Engineer: The target is a methyltransferase small domain-containing protein from Endopterygota: MEELKNAAYFTEYEDLEVHEIMLRDRPRQEAYKNAIMNNTSLFRDKVVMDVGAGTGILSVFCAKAGAKLVYAVEASNLAKVALSVIEENNLTSIVKVCLIL

The starting binder is a nanobody, numbered sequentially: EVQLQASGGGLVQAGGSLRLSCAASGRTSGIQATAWFRQAPGKEREFVTAIIHLLGTTSYTDSVKGRFTISRDNAKNTVYLEMNSLKPEDTAVYYCATATIIELEEPSPEELYDYWGQGTQVTVSS

Here is the predicted structure of the unmutated complex.
Amino acid sequence: MEELKNAAYFTEYEDLEVHEIMLRDRPRQEAYKNAIMNNTSLFRDKVVMDVGAGTGILSVFCAKAGAKLVYAVEASNLAKVALSVIEENNLTSIVKVCLIL
Amino acid sequence: EVQLQASGGGLVQAGGSLRLSCAASGRTSGIQATAWFRQAPGKEREFVTAIIHLLGTTSYTDSVKGRFTISRDNAKNTVYLEMNSLKPEDTAVYYCATATIIELEEPSPEELYDYWGQGTQVTVSS
Repeated sequence: MEELKNAAYFTEYEDLEVHEIMLRDRPRQEAYKNAIMNNTSLFRDKVVMDVGAGTGILSVFCAKAGAKLVYAVEASNLAKVALSVIEENNLTSIVKVCLIL
Repeated sequence: EVQLQASGGGLVQAGGSLRLSCAASGRTSGIQATAWFRQAPGKEREFVTAIIHLLGTTSYTDSVKGRFTISRDNAKNTVYLEMNSLKPEDTAVYYCATATIIELEEPSPEELYDYWGQGTQVTVSS
């Protein structure tokens, strides 16, 4: 209970900052989403690094496009979300979440 | 949003040298690769060289190996291209570009570069 309350407190503060960052980064993320979706063959058997991975969704797309290893670099509380998203997609053997460079 | 300023081009005699600069401003955190591409008149744009920022790893197209050197100044958010032993076939507009999603074992394909500079002209006379 106390661990959940402390996590919620930091999550609320970090979520506000992360939300602002994600809103400002939307054009870059949309461009990459399109690049991945339109060019999946460019990722087959590649080692990829996704800096500022956020929720990890672009890293998941890279892995689904055929990347053999994806480093998802995310320093914020979104790293926990990224781990959950990667697990839900059964990609933990391919996508590795890194907190810092 | 990232803005890239490519500069340092000019006219030079064959065998001469030039140094290009690519200065990045704006939201530069997260950039992991900078590359130079070039486009000669009537030709498709082609890869020249790239540097992976974290690892310092560099790559070069075969025609420039041993003559061109890419380097990065972290403090200035600037990537340099030192061009030596220039040949007339090096004549082109040189573009710098950056990416935050990159391939690590080989040069990232052009499609992964999300921000591009306006280019700087290099002309090598015989």

Analyst: All structures and outcomes here come from computed predictions, not from measurement.

Engineer: Round one is Pro109Tyr, in the binder's CDR3 loop, where proline rests against target Leu42. Which way does affinity move?

Analyst: Sharply downward, by prediction, with no reliable binding pose. Proline restricts the backbone, so it may hold the loop in a shape that tyrosine cannot maintain.

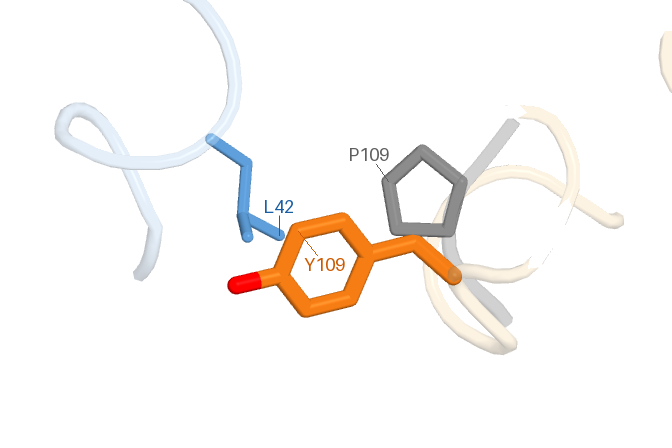
Pro109Tyr overlaid on the earlier pose near target Leu42, with the old side chain gray, the new one orange and target residues blue. Dashes in these pictures mark polar contacts in a single prediction; only those that persist from model to model count as bonds in the text.

Engineer: Leu104, in CDR3, touches target Val47, Met49 and Tyr71 and hydrogen-bonds to Val47, backbone to backbone. Any binding benefit from Leu104Glu?

Analyst: None; it's a major predicted liability, and the binder cannot be placed reliably. A charged carboxylate probably suits this greasy patch poorly.

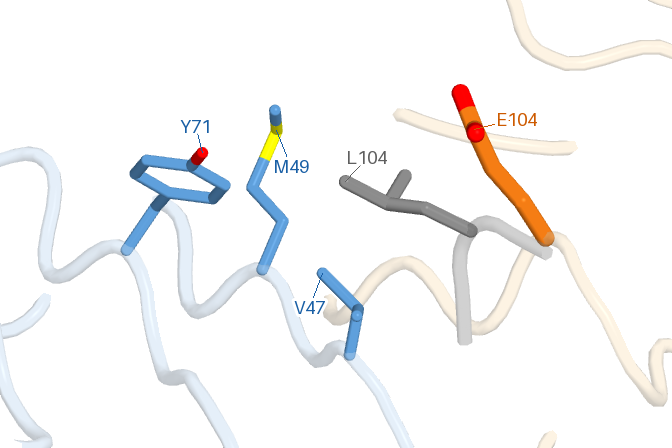
Leu104Glu overlaid on the earlier pose, with target Val47, Met49 and Tyr71.

Engineer: Leu112, also in CDR3, lies against target Tyr32 and Phe43, with a backbone hydrogen bond to Tyr32. Could Leu112Pro weaken the interaction?

Analyst: Yes, it likely weakens it greatly, and no dependable pose emerges. Proline lacks leucine's reach toward those aromatic rings and may also distort the backbone.

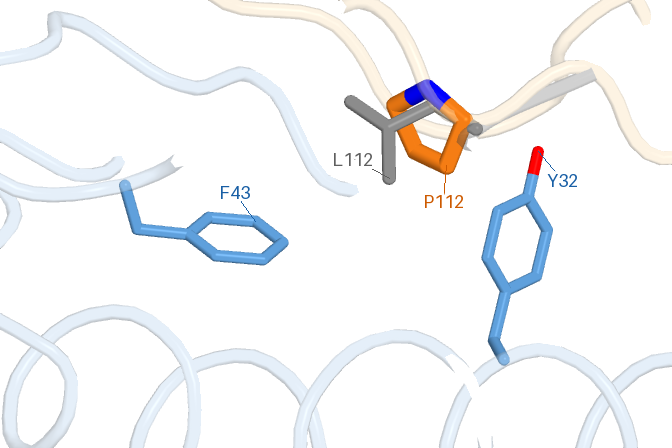
Leu112Pro overlaid on the earlier pose, with target Tyr32 and Phe43.

Engineer: CDR3's Glu103 touches target Lys46. How does Glu103Phe fare against the starting design?

Analyst: Far better in the predictions, making it the current lead. Phe103 keeps the Lys46 contact and adds target Phe43 and Val48, while binder Glu111 now meets target Asn39. The ring probably covers a hydrophobic patch that glutamate leaves unused.

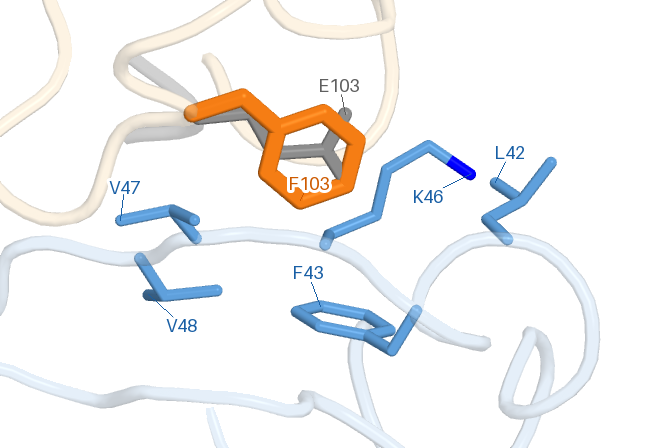
Glu103Phe with target Leu42, Phe43, Lys46, Val47 and Val48.

Engineer: With Phe103 in place, Pro109Arg replaces the proline beside target Leu42. Where does affinity go?

Analyst: The prediction falls steeply, with no credible pose. Flexible, charged arginine fails as tyrosine does, which fits a need for proline's compact, rigid ring.

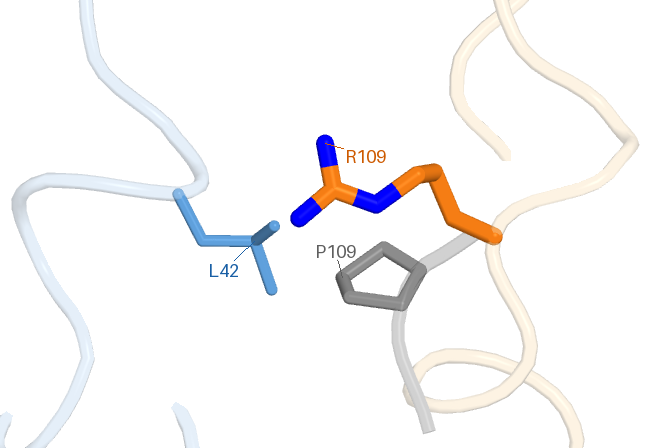
Pro109Arg with target Leu42.

Engineer: Arg27, in CDR1, touches target Arg24, putting like charges close together. Does Arg27Lys bring any benefit?

Analyst: No predicted benefit, no harm, so arginine stays. Lysine loses the direct contact but still sits near Arg24, so any repulsion presumably persists.

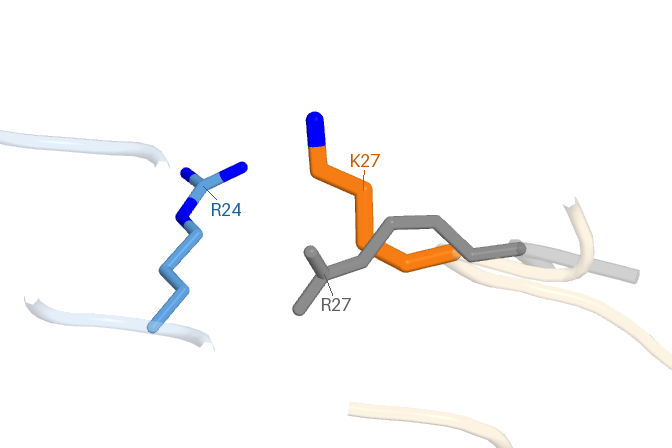
Arg27Lys with target Arg24.

Engineer: CDR3's Glu106 lies against target Lys46. Might Glu106Phe weaken binding?

Analyst: Yes, heavily, according to the predictions. Phe106 finds no stable partner. Binder Gln32, Leu54 and Glu105 also lose touch with target Met49, Leu101 and Val47, respectively. Glutamate's attraction to the lysine, a salt bridge in the starting design, may help steady the loop.

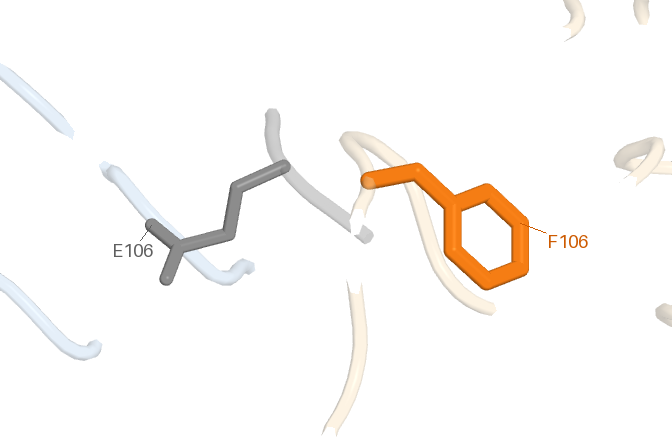
Glu106Phe, with the old binder overlaid on the new pose and no target residue close enough to draw.

Engineer: Its neighbor Glu105 touches target Val47 and forms a salt bridge with target Lys68. How does Glu105Gln compare with the current lead?

Analyst: It fares worse in the predictions. The binder adopts another pose, with Gln105 hydrogen-bonding to target Arg28 and Asp50. Glutamine is similar in size but neutral, so the charge probably helps hold the original arrangement.

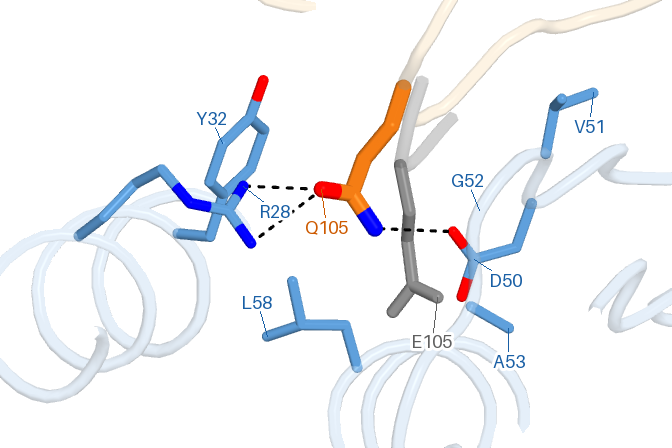
Glu105Gln, with the old binder overlaid on the new pose, near target Arg28, Tyr32, Asp50 and Leu58.

Engineer: In CDR2, Leu54 contacts target Leu101. In which direction does Leu54Phe take affinity?

Analyst: Upward, as predicted, and this becomes the current lead, carrying Phe54 and Phe103. Phe54 touches both Leu101 and target Met49, and binder Leu112 regains contact with target Tyr32. The larger ring plausibly spans nonpolar side chains that leucine cannot bridge.

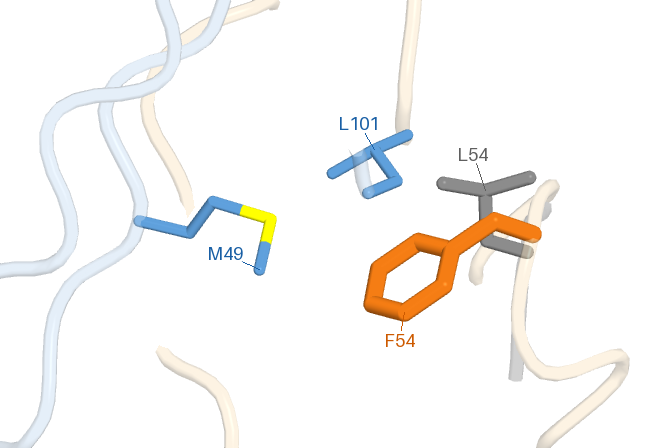
Leu54Phe with target Met49 and Leu101.

Engineer: Back in CDR3, Ile102 leans on target Met49, and their backbones share a hydrogen bond. Anything to gain from Ile102Val?

Analyst: Neither gain nor loss is predicted, and isoleucine stays. Valine preserves both interactions. Both residues are beta-branched and suit an extended backbone, so the extra carbon seems dispensable.

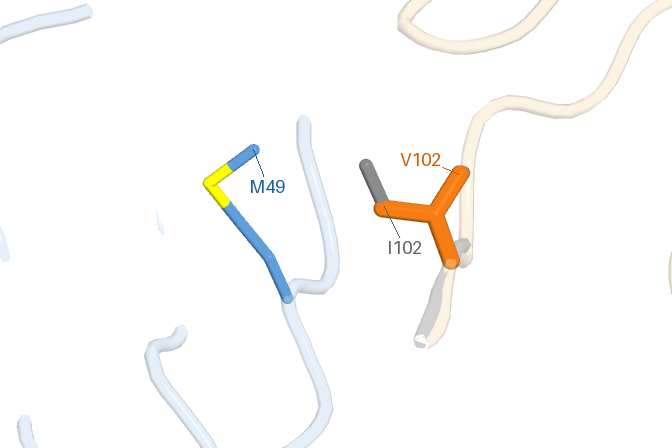
Ile102Val with target Met49.

Engineer: Binder Phe103 sits against target Phe43, Lys46 and Val48. Could Phe103Val weaken the interaction?

Analyst: Yes, a large loss is expected. Valine touches Phe43 and Lys46 but misses Val48. Binder Glu106 leaves Lys46, Glu111 leaves target Asn39, and Arg27 moves away from target Arg24. Hydrophobicity alone seems insufficient; the site apparently rewards phenylalanine's size and reach.

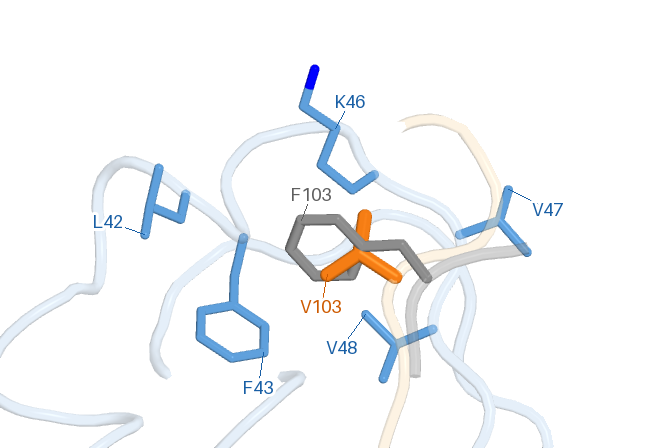
Phe103Val with target Leu42, Phe43, Lys46, Val47 and Val48.

Engineer: CDR3's Ile101 contacts target Tyr32, Asp50 and Leu58, and its backbone hydrogen-bonds to Tyr32. How does Ile101Leu fare?

Analyst: About equally in the predictions, so isoleucine remains. Leucine keeps those interactions and adds target Val48 and Cys62. The site seems to accept either shape, and extra contacts need not improve a design.

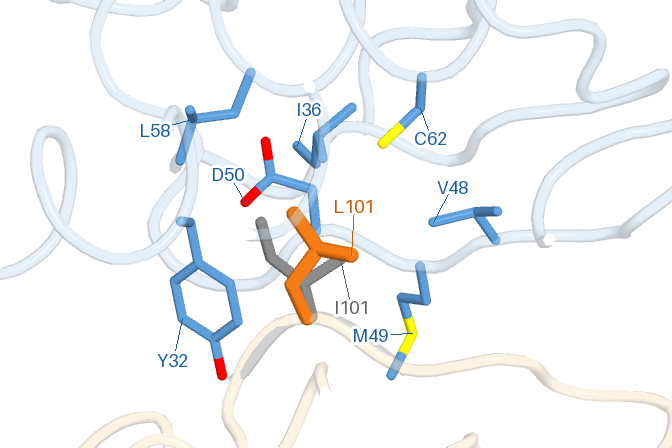
Ile101Leu with target Tyr32, Val48, Asp50, Leu58 and Cys62.

Engineer: Gln32, in the binder's CDR1, touches target Val51. Which way does affinity move with Gln32Met?

Analyst: Nowhere; predicted affinity stays about level, and glutamine is kept. Methionine retains Val51 and reaches target Leu101. The contacts don't explain why that extra nonpolar packing brings no gain.

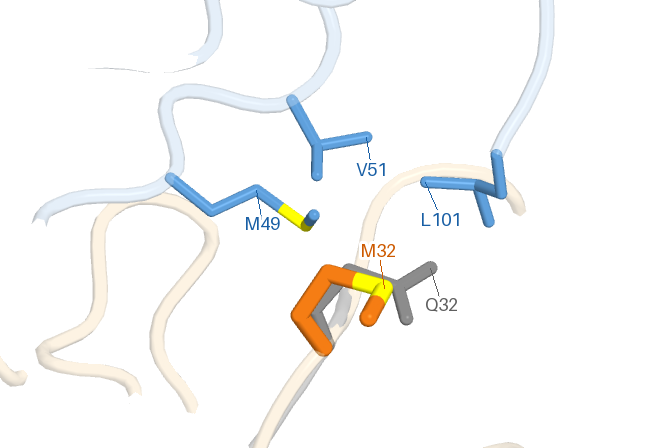
Gln32Met with target Met49, Val51 and Leu101.

Engineer: CDR3's Thr100 hydrogen-bonds to target Arg28, while its backbone bonds to target Tyr32 and the backbone of target Val51. Any benefit from Thr100Glu?

Analyst: None. It's a severe predicted liability: the pose changes, and Glu100 has no lasting target contact. Although glutamate could in principle pair with Arg28, it may be too long for this closely bonded spot, and negative target Asp50 is nearby.

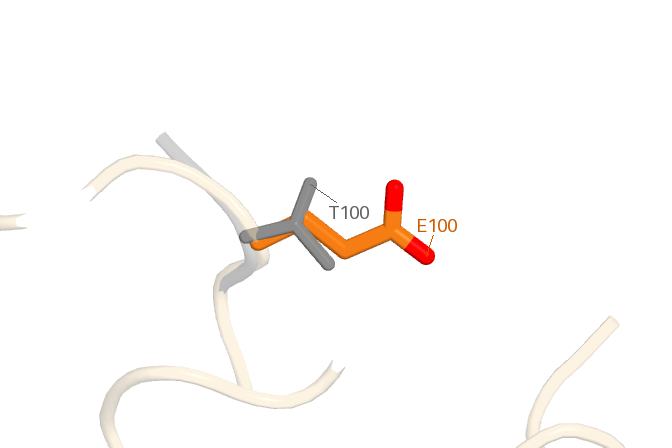
Thr100Glu, with the old binder overlaid on the new pose and no target residue close enough to draw.

Engineer: Next door, Ala99 only grazes target Tyr32. Could Ala99Ile weaken binding?

Analyst: Yes, it likely weakens it substantially. Isoleucine still just brushes Tyr32. Binder Phe54 gains target Val51 and Phe103 gains target Leu42, while Arg27 moves away from target Arg24. However, binder Ile101 loses its backbone hydrogen bond to Tyr32, and Glu105 its salt bridge to target Lys68. Added bulk at the base of CDR3 may push the loop out of position.

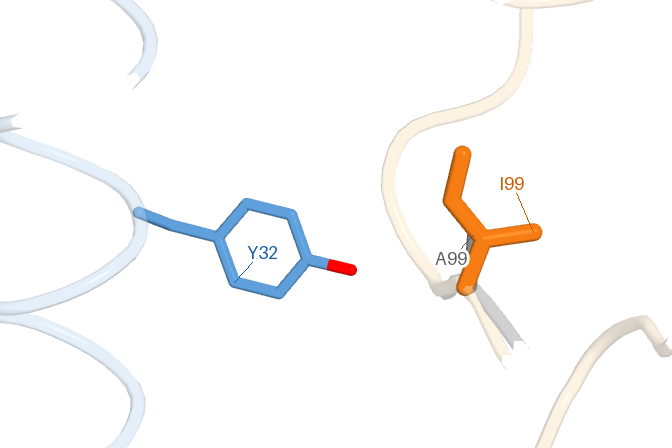
Ala99Ile with target Tyr32.

Engineer: Pro109Leu revisits the binder proline that meets target Leu42. How does it compare with the current lead?

Analyst: Far worse by prediction, without a trustworthy pose. Leucine should suit a nonpolar neighbor, yet it fails like tyrosine and arginine. That points to proline's geometry as the likely requirement.

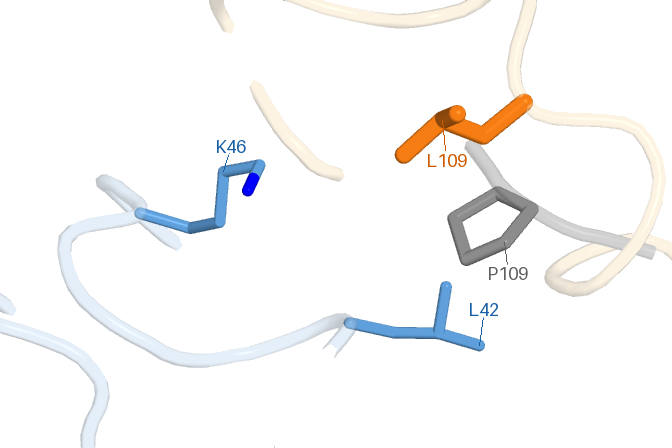
Pro109Leu with target Leu42 and Lys46.

Engineer: Binder Leu112 nestles against target Tyr32 and Phe43, its backbone bonded to Tyr32. Where does Leu112Lys send affinity?

Analyst: Far downward in the predictions, leaving the pose unresolved. Lysine allows a normal backbone but brings charge to an aromatic patch. Together with the proline result, this suggests that leucine's nonpolar fit matters.

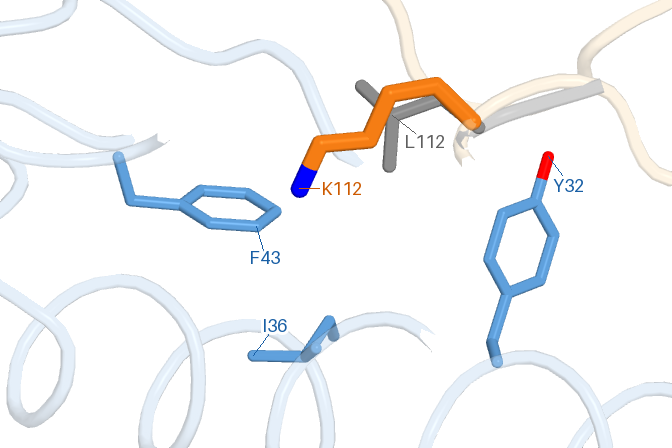
Leu112Lys overlaid on the earlier pose, with target Tyr32, Ile36 and Phe43.

Engineer: Which design comes out best overall?

Analyst: The one carrying Leu54Phe+Glu103Phe. It is predicted to bind far better than the start, with a confidently modelled interface: EVQLQASGGGLVQAGGSLRLSCAASGRTSGIQATAWFRQAPGKEREFVTAIIHFLGTTSYTDSVKGRFTISRDNAKNTVYLEMNSLKPEDTAVYYCATATIIFLEEPSPEELYDYWGQGTQVTVSS

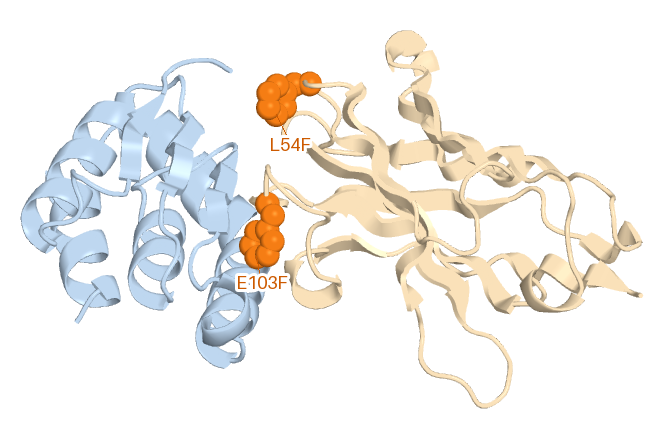
The final complex, with the target pale blue, the binder pale orange and side chains that differ from the start as orange spheres.

Engineer: What does this target want from a binder?

Analyst: The predictions favor an extended CDR3 whose residues 100, 102 and 104 pair with the target backbone at Val51, Met49 and Val47. Around that pairing, they favor well-fitted nonpolar side chains: Phe103 against target Phe43 and Val48, Leu104 against Val47, Met49 and Tyr71, and Leu112 against Tyr32 and Phe43. From CDR2, Phe54 covers target Met49 and Leu101.

They also favor binder Thr100 bonded to target Arg28, and the binder's acidic Glu105 and Glu106 beside target Lys68 and Lys46. Small Ala99 and rigid Pro109 probably preserve the loop's shape. Binder positions 27, 32, 101 and 102 tolerate the modest substitutions tried.

The changes to avoid, by these predictions, are charge at binder positions 100, 104 or 112, proline at 112, a small side chain at 103, bulk at 99, and losing Pro109, Glu105 or Glu106.